The target is polyhydroxyalkanoic acid synthase from Sorangium.

Target sequence: MNHTVHHDLNDEEAKSAVLRAMAKYCDRYAEYAPSIFWSDERRADLALSFKGFTLSGRLELRPRAVDFAIDMPLPLRMFNRMAIAAIDAEVRRCIDDAHRDRARRRAPSAVAQEAL

Starting nanobody, numbered sequentially along its chain: QVQLVETGGGLVQAGGSLRLSCAASGNISSIYIMGWFRQAPGKQRELVAAINIGGITNYADSVKGRFTISRDNTKGSVYLQMNSLKPEDTAVYYCAAKLRRSIGRTYDYWGRGTQVTVSS

Predicted complex (target, then binder):
Amino acid sequence: MNHTVHHDLNDEEAKSAVLRAMAKYCDRYAEYAPSIFWSDERRADLALSFKGFTLSGRLELRPRAVDFAIDMPLPLRMFNRMAIAAIDAEVRRCIDDAHRDRARRRAPSAVAQEAL
Amino acid sequence: QVQLVETGGGLVQAGGSLRLSCAASGNISSIYIMGWFRQAPGKQRELVAAINIGGITNYADSVKGRFTISRDNTKGSVYLQMNSLKPEDTAVYYCAAKLRRSIGRTYDYWGRGTQVTVSS
């Protein structure tokens, strides 16, 4: 099952946001031994272990977009939508955080307000 | 600090087998992924196989079905069983280790490498 999250970040900002999202996922699901295996600068295989199944996925970084694919084993395919929705939510949250950080860098008065 | 030492490289005829070993020492409790990379003359270094602390493995397409990575949790060692070797497998093989939470492409520690040469 394929899914795309769009953004208007540059490539470095988007890469950083996705890396932060993946780090949070690895922390949250640490008991399932999650891993990210990068094949190149833009593509990675994702995996974790749940109840004897290996849950797999792929991600790809494109200009203005992040693509995901989820490969659930047959007994778990009914959860594809829920898994995609969870990944989408976390990636969007990290992208939104990056947009807010960019907006703060473009607002010089924020530094003056902190200096009271 | 982690130190990695590869052994088991050598010369072998096509169709043969080799088993590479990587011994890790130092602060090995922080290692989350161990893997094998290779670099042939004139080519970029590439991932061959990796294994995480939970036993999940990942292989390059070119070696699937021929190579098997395994880990000895008691010794902090990782192994690469290489079967059905081809001349295209000729390279320097590097052991690498990745810390917990290291999400990017870069591995944190590297061995010096061991030469594998497959003759036709």
């Amino acid at each position: 099952m394929n899914h795309t999250v769009h953004h208007d970040l540059n490539d470095e900002e988007a890469k950083s946001a996705v890396l932060r999202a993946m780090a949070k996922y690895c922390d949250r699901y640490a008991e399932y031994a999650p891993s990210i295996f990068w094949s190149d600068e833009r593509r990675a295989d994702l995996a974790l272990s749940f109840k004897g199944f290996t849950l797999s996925g792929r991600l790809e970084l494109r200009p203005r977009a992040v693509d995901f694919a989820i490969d659930m084993p047959l007994p778990l395919r009914m959860f594809n939508r829920m898994a995609i929705a969870a990944i989408d939510a976390e990636v969007r949250r990290c992208i939104d955080d990056a947009h807010r950080d960019r907006a703060r860098r473009r607002a010089p008065s924020a530094v003056a307000q902190e200096a009271l | 600090q982690v130190q990695l030492v590869e052994t088991g490289g050598g010369l072998v005829q096509a169709g043969g087998s080799l088993r590479l070993s990587c011994a890790a020492s130092g602060n090995i409790s922080s290692i989350y992924i161990m893997g094998w990379f290779r670099q042939a003359p004139g080519k970029q270094r590439e991932l061959v196989a990796a294994i995480n602390i939970g036993g999940i493995t990942n292989y390059a397409d070119s070696v699937k079905g021929r190579f098997t990575i395994s880990r000895d949790n008691t010794k902090g060692s990782v192994y690469l069983q290489m079967n059905s070797l081809k001349p295209e497998d000729t390279a320097v093989y590097y052991c690498a280790a990745k810390l917990r939470r290291s999400i990017g492409r870069t591995y944190d520690y590297w061995g010096r490498g061991t030469q594998v040469t497959v003759s036709s």

All structures and binding outcomes described here are computed predictions, not measurements.

What does I103V, in the nanobody's CDR3, do?

Prediction: It is predicted to be helpful, and the mutant becomes the baseline, the design that further mutations build on. Valine keeps isoleucine's contacts with target L19, M22, A23 and I36 and its backbone hydrogen bond to W38, while adding C26. The shorter branched side chain may settle more comfortably into this hydrophobic patch between helix and strand.

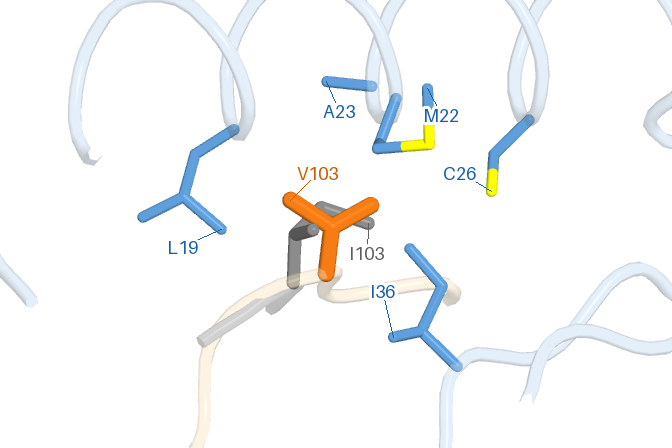
I103V beside target L19, M22, A23, C26 and I36, with the old side chain in gray, the new one in orange and target residues in blue. These views use one predicted model apiece and draw its polar contacts as dashes; the discussion ignores those that don't recur across predictions.

How does N52K + R101I + V103L + R105Y, spanning CDR2 and CDR3, fare?

Prediction: The predicted effect is strongly negative, and the baseline stays. In the baseline, binder N52 hydrogen-bonds to target S35 and the A33 backbone, V103 fills the hydrophobic patch, and R101 and R105 form salt bridges with target D27 and E41. The mutant cannot be placed reliably on the target. Losing both arginines opposite acidic residues is a plausible cost, but no single mutation can be blamed.

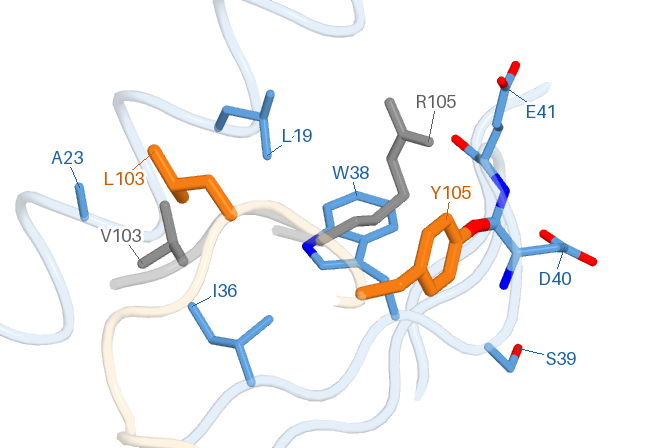
V103L and R105Y with target L19, A23, I36 and W38 through E41.

What about N52T + I56G + N58I in CDR2, together with R100W in CDR3?

Prediction: This mutant underperforms badly in silico. Its binding mode is uncertain, but glycine has no side chain to replace binder I56 against target A47, L48, S49 and T54, and isoleucine cannot reproduce the hydrogen bond from binder N58 to target D45. The amide of binder N52 goes too, whereas R100 has no stable contact to lose.

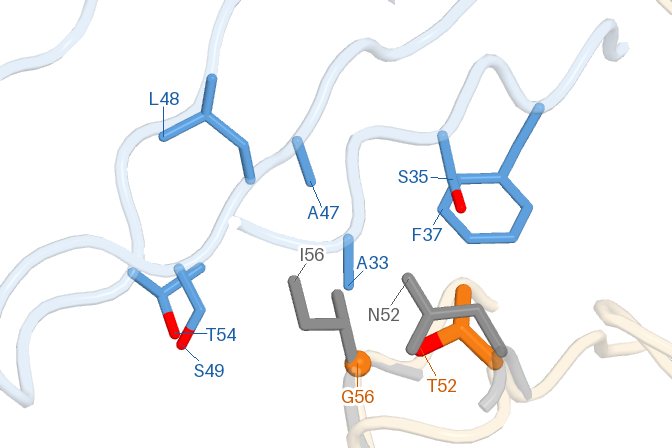
I56G and N52T, overlaid on the baseline pose, near target A33, S35, F37, A47, S49 and T54.

What happens with N58W + G104T, in CDR2 and CDR3?

Prediction: The mutant is predicted to bind more tightly, and both mutations join the baseline. Like asparagine, binder W58 touches target F37 and hydrogen-bonds to D45, but it also lies against S39 and D45. Binder T104 only grazes target W38, and V103 loses contact with target C26. An indole that adds surface while still donating a hydrogen bond is an attractive explanation, though the two mutations are not separated here.

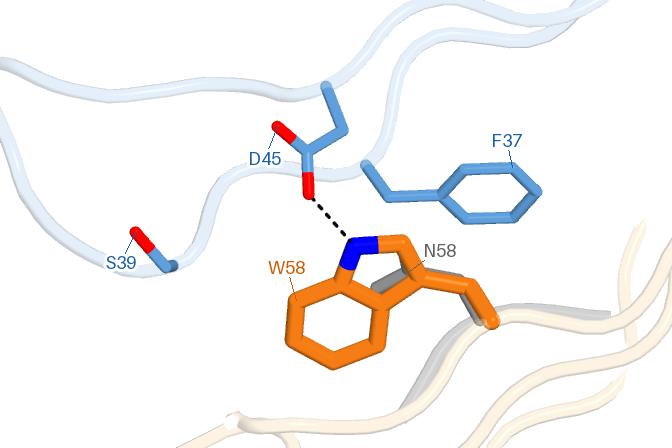
N58W with target F37, S39 and D45.

How does I53P + S102N, also in CDR2 and CDR3, compare?

Prediction: It is predicted to be harmless but no real gain, so it is not kept. Binder I53 only brushes target A33, proline makes no lasting contact, and neither residue at 102 engages the target. Nearby shifts may cancel out: binder Y32 gains a hydrogen bond to the target A33 backbone, while R101 loses one to the C26 backbone.

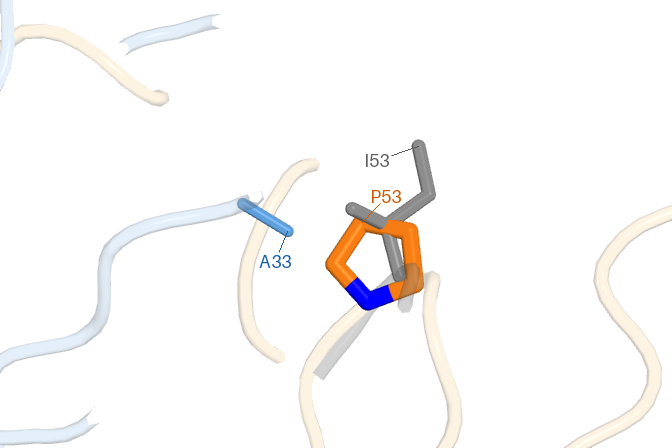
I53P next to target A33.

What is the effect of I33L + R101G, in CDR1 and CDR3?

Prediction: The pair is predicted to be very harmful. Binder I33 rests against target F37, whereas leucine merely skims I36. Glycine at 101 gives up the salt bridge to target D27, the hydrogen bond to the C26 backbone and contacts with A30 and P34. Binder Y32 and N52 also lose hydrogen bonds to the target backbone. Either mutation could account for the drop.

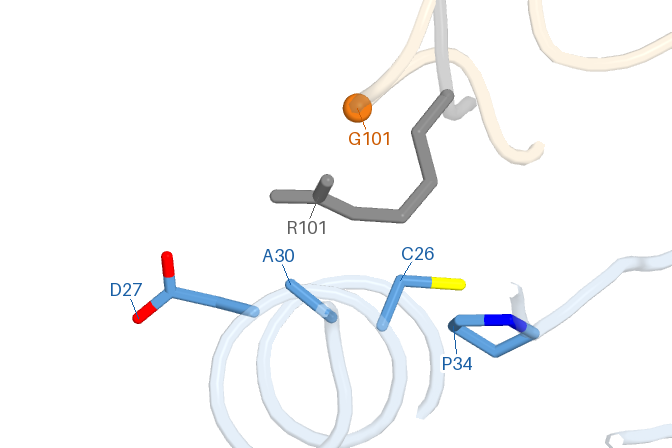
R101G with target C26, D27, A30 and P34.

And Y32G + Y107M, in the same two loops?

Prediction: Binding is predicted to be much weaker. Binder Y32 covers the target's A33–P34 loop and hydrogen-bonds to the P34 backbone, and glycine does neither. Methionine at 107 makes only a glancing contact with target F37, where tyrosine had no steady partner. Leaving the loop unengaged seems the likelier cost, and a new hydrogen bond from binder K98 to the target I36 backbone does not rescue the mutant.

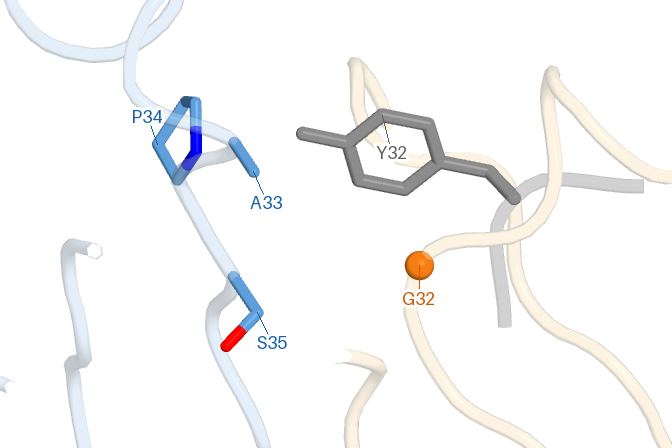
Y32G with target A33, P34 and S35.

Where does Y32E + R105L, in CDR1 and CDR3, lead?

Prediction: It falls far below the baseline in silico. Glutamate at 32 hardly reaches target P34 and S35 and, unlike tyrosine, cannot donate a hydrogen bond to a backbone carbonyl. Leucine at 105 touches target K15, W38 and E41 but forfeits arginine's salt bridge with E41. Both mutations also make the binder more negative, which may suit this acidic site poorly.

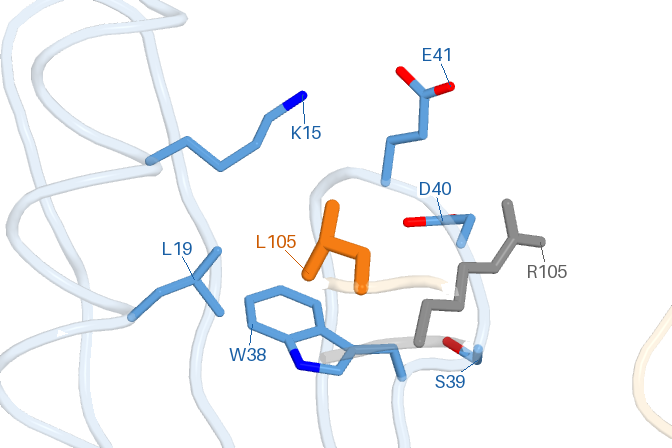
R105L among target K15, L19 and W38 through E41.

What comes of I33R + I56P + T104Y + Y107S, across all three CDRs?

Prediction: The predicted effect is large and negative, with no dependable placement on the target. The mutant replaces two hydrophobic contacts, binder I33 against target F37 and binder I56 against target A47, L48 and S49, with a charge and a backbone-restricting proline. Binder T104 and Y107 have little or no contact to lose, but their replacements could also contribute.

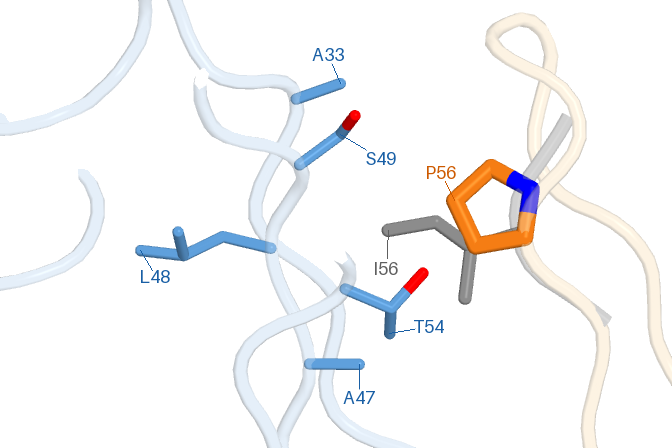
I56P, overlaid on the baseline pose, with target A33, A47, L48, S49 and T54.

What does the CDR1 mutation I33L do alone?

Prediction: It is predicted to be very harmful. Isoleucine sits against target F37, while the leucine mutant has no well-defined binding mode. The two side chains match in size and are similarly hydrophobic, so shape, perhaps branching close to the backbone, appears to matter. This also means that the earlier drop with I33L + R101G cannot be pinned on R101G.

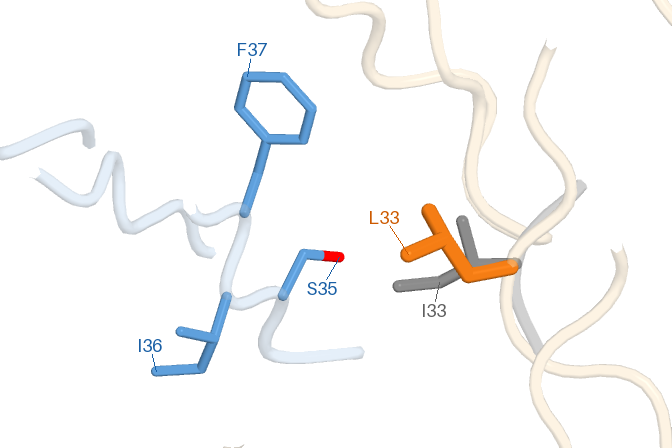
I33L with target S35, I36 and F37.

How does Y32V, one position earlier, fare?

Prediction: The mutant is predicted to bind more weakly. Valine touches target S35 in place of A33 and P34, and its side chain cannot make tyrosine's hydrogen bond to the P34 backbone. Binder N52 also loses its bond to the target A33 backbone. New nonpolar contacts elsewhere apparently fail to repay these polar losses.

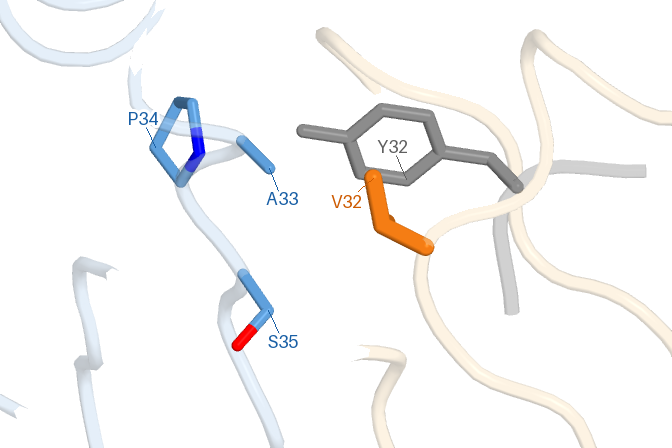
Y32V beside target A33, P34 and S35.

What about N52L in CDR2?

Prediction: It underperforms severely in silico, and the complex is no longer modelled with confidence. Leucine is roughly the shape of asparagine but lacks the amide that hydrogen-bonds to target S35 and the A33 backbone. This suggests a need for precisely placed polar groups, consistent with the poor showing of the mutants carrying lysine or threonine here.

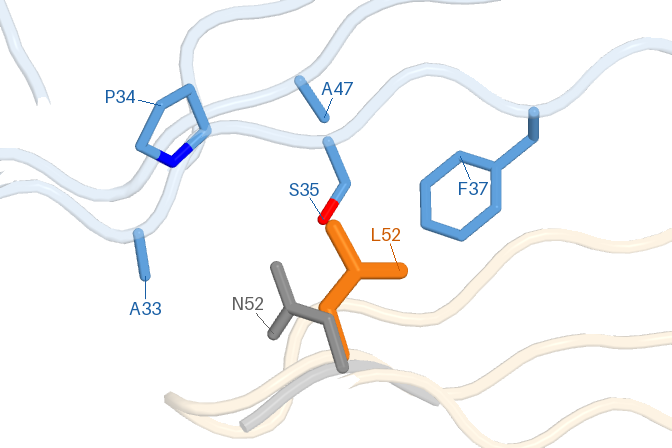
N52L, overlaid on the baseline pose, with target A33, P34, S35, F37 and A47.

What happens when CDR3 takes R101M + T104E + R105S + Y107F?

Prediction: The predicted effect is negative. Binder M101 lies against target C26, S35 and I36, and S105 still touches W38, but the arginines' salt bridges to D27 and E41 are gone. Binder position 104 remains marginal and 107 stays out of contact. Lost charge pairing is a reasonable explanation, possibly compounded by the added glutamate.

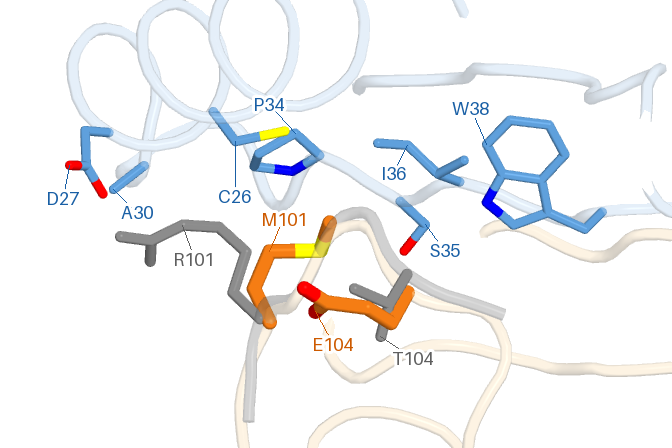
R101M and T104E with target C26, D27, A30, P34, S35, I36 and W38.

How does N52S + R101N, in CDR2 and CDR3, compare?

Prediction: Much weaker binding is expected, and the mutant's position on the target is unresolved. Both replacements are polar but shorter. Serine may not span the gap to target A33 and S35, and asparagine lacks the charge that pairs binder R101 with target D27. Their separate costs are unknown.

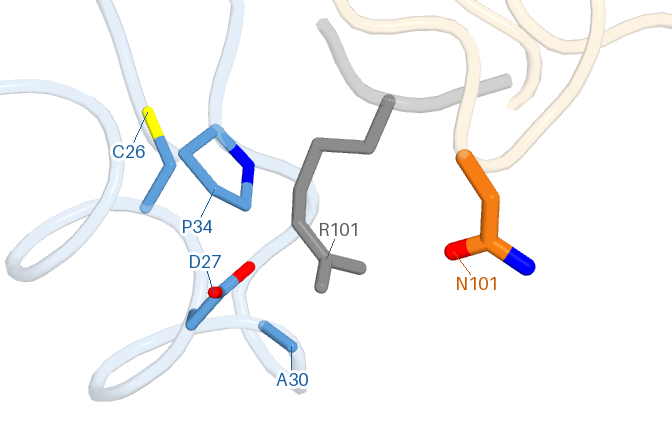
R101N, overlaid on the baseline pose, with target C26, D27, A30 and P34.

What does V103I + R105N do in CDR3?

Prediction: It is predicted to be very harmful. The restored isoleucine keeps the backbone hydrogen bond to target W38 but loses M22. Asparagine at 105 still touches target W38, yet drops D40 and trades the E41 salt bridge for a neutral hydrogen bond. Binder R101 also loses its bond to the target C26 backbone and its contact with P34, so the whole loop may sit less well.

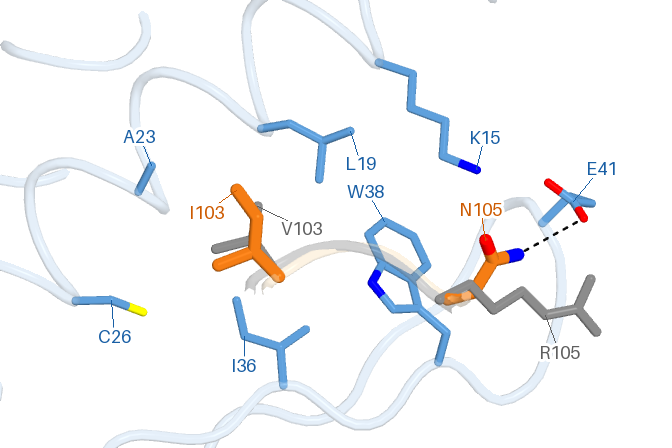
V103I and R105N with target L19, A23, I36, W38 and E41.

And Y32W + V103I, in CDR1 and CDR3?

Prediction: This mutant underperforms in silico. Tryptophan preserves tyrosine's interactions with target A33 and P34, and isoleucine preserves those of valine. The only loss is between binder I56 and target S49, so the contacts do not really explain the result, though it agrees with the earlier preference for valine at 103.

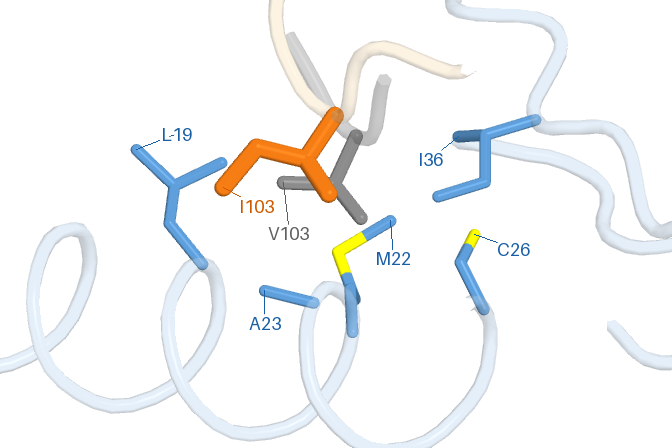
V103I with target L19, M22, A23, C26 and I36.

What is the effect of I53S + V103P, in CDR2 and CDR3?

Prediction: The pair is predicted to be harmful. Proline keeps the contacts with target L19, M22 and A23 and the backbone hydrogen bond to W38, but no longer reaches I36. Binder R101 loses its salt bridge to target D27, perhaps because proline reshapes the loop. Serine at 53 gives up only a faint contact with target A33.

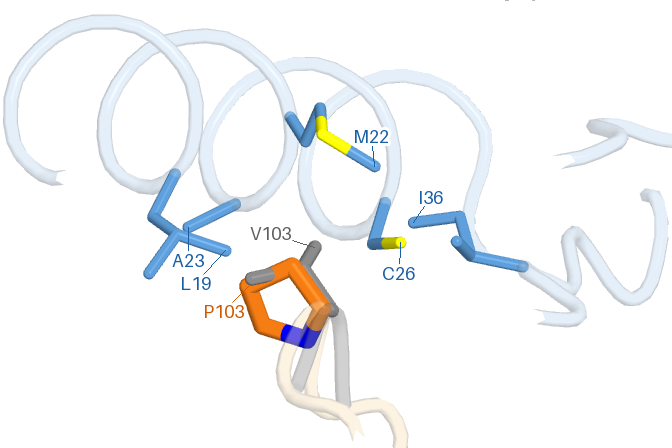
V103P with target L19, M22, A23, C26 and I36.

What comes of Y32N + I53P + R100N + S102N, across all three CDRs?

Prediction: The mutant outperforms the baseline in silico, and all four mutations are carried forward. Binder N32 keeps tyrosine's hydrogen bond to the target P34 backbone and adds bonds to the A33 backbone and to S35. The other three new residues make only light contact. Binder K98 and R105 gain hydrogen bonds to the backbone of target I36 and S39, while N52 loses its bond to target A33 and I56 leaves target A47 and L48. A compact amide plausibly suits the loop's exposed backbone, and I53P + S102N made little difference earlier, but Y32N is never tested alone.

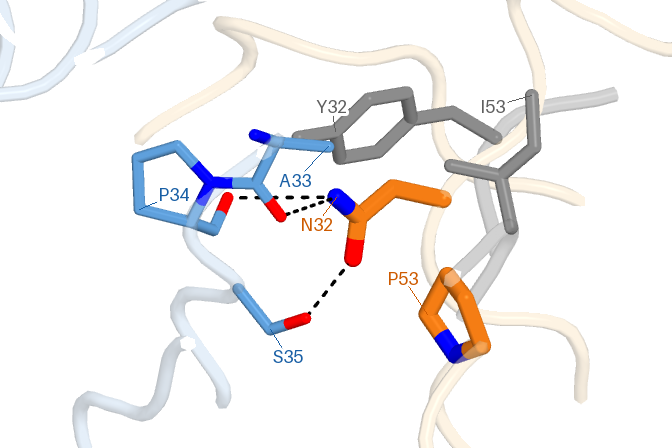
Y32N and I53P with target A33, P34 and S35.

How does W58S, in CDR2, fare?

Prediction: The predicted effect is strongly negative, so tryptophan stays. Serine still touches target F37 but loses both the contact and the hydrogen bond with D45. Binder framework residue L47 also parts from target F37, and R105 loses its bond to the S39 backbone. Serine is probably too short to bridge F37 and D45 as asparagine and tryptophan do.

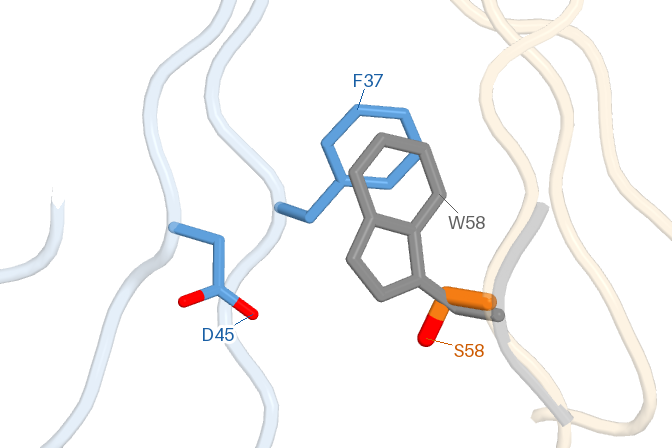
W58S with target F37 and D45.

Which design comes out best overall?

It carries Y32N + I53P + N58W + R100N + S102N + I103V + G104T. It far outperforms the starting nanobody in silico, and its interface is modelled with confidence.

Final sequence: QVQLVETGGGLVQAGGSLRLSCAASGNISSINIMGWFRQAPGKQRELVAAINPGGITWYADSVKGRFTISRDNTKGSVYLQMNSLKPEDTAVYYCAAKLNRNVTRTYDYWGRGTQVTVSS

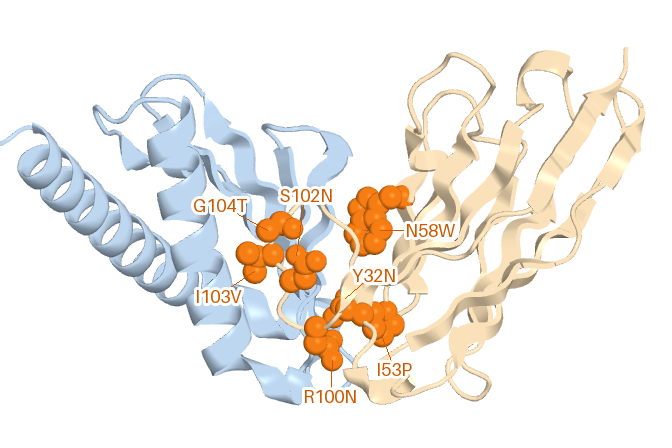
The final complex, with the target in pale blue, the binder in pale orange and side chains that differ from the start as orange spheres.

What does this target want from a binder?

The predictions favor two hydrophobic anchors. One is binder V103, a small branched side chain against target L19, M22 and I36, with its backbone bonded to W38. The other surrounds target F37 with binder I33, L47, A50 and W58. Isoleucine's particular shape is favored at 33, and at 58 a large side chain that can also donate a hydrogen bond to target D45.

Along target A33 to S35, they favor hydrogen bonding, supplied by asparagines at binder 32 and 52, with K98 bonding to the neighbouring target I36 backbone. They also favor keeping binder R101 and R105 opposite target D27 and E41, although these arginines are only ever changed in combination. Binder positions 53, 100, 102 and 104 make little contact and accept at least some substitutions.

The clearest changes to avoid, on these predictions, are leucine at binder 33 or 52, serine at 58, and valine at 32. Mutants that remove the two salt-bridging arginines, put glycine or proline at 56, or replace V103 also consistently underperform in silico.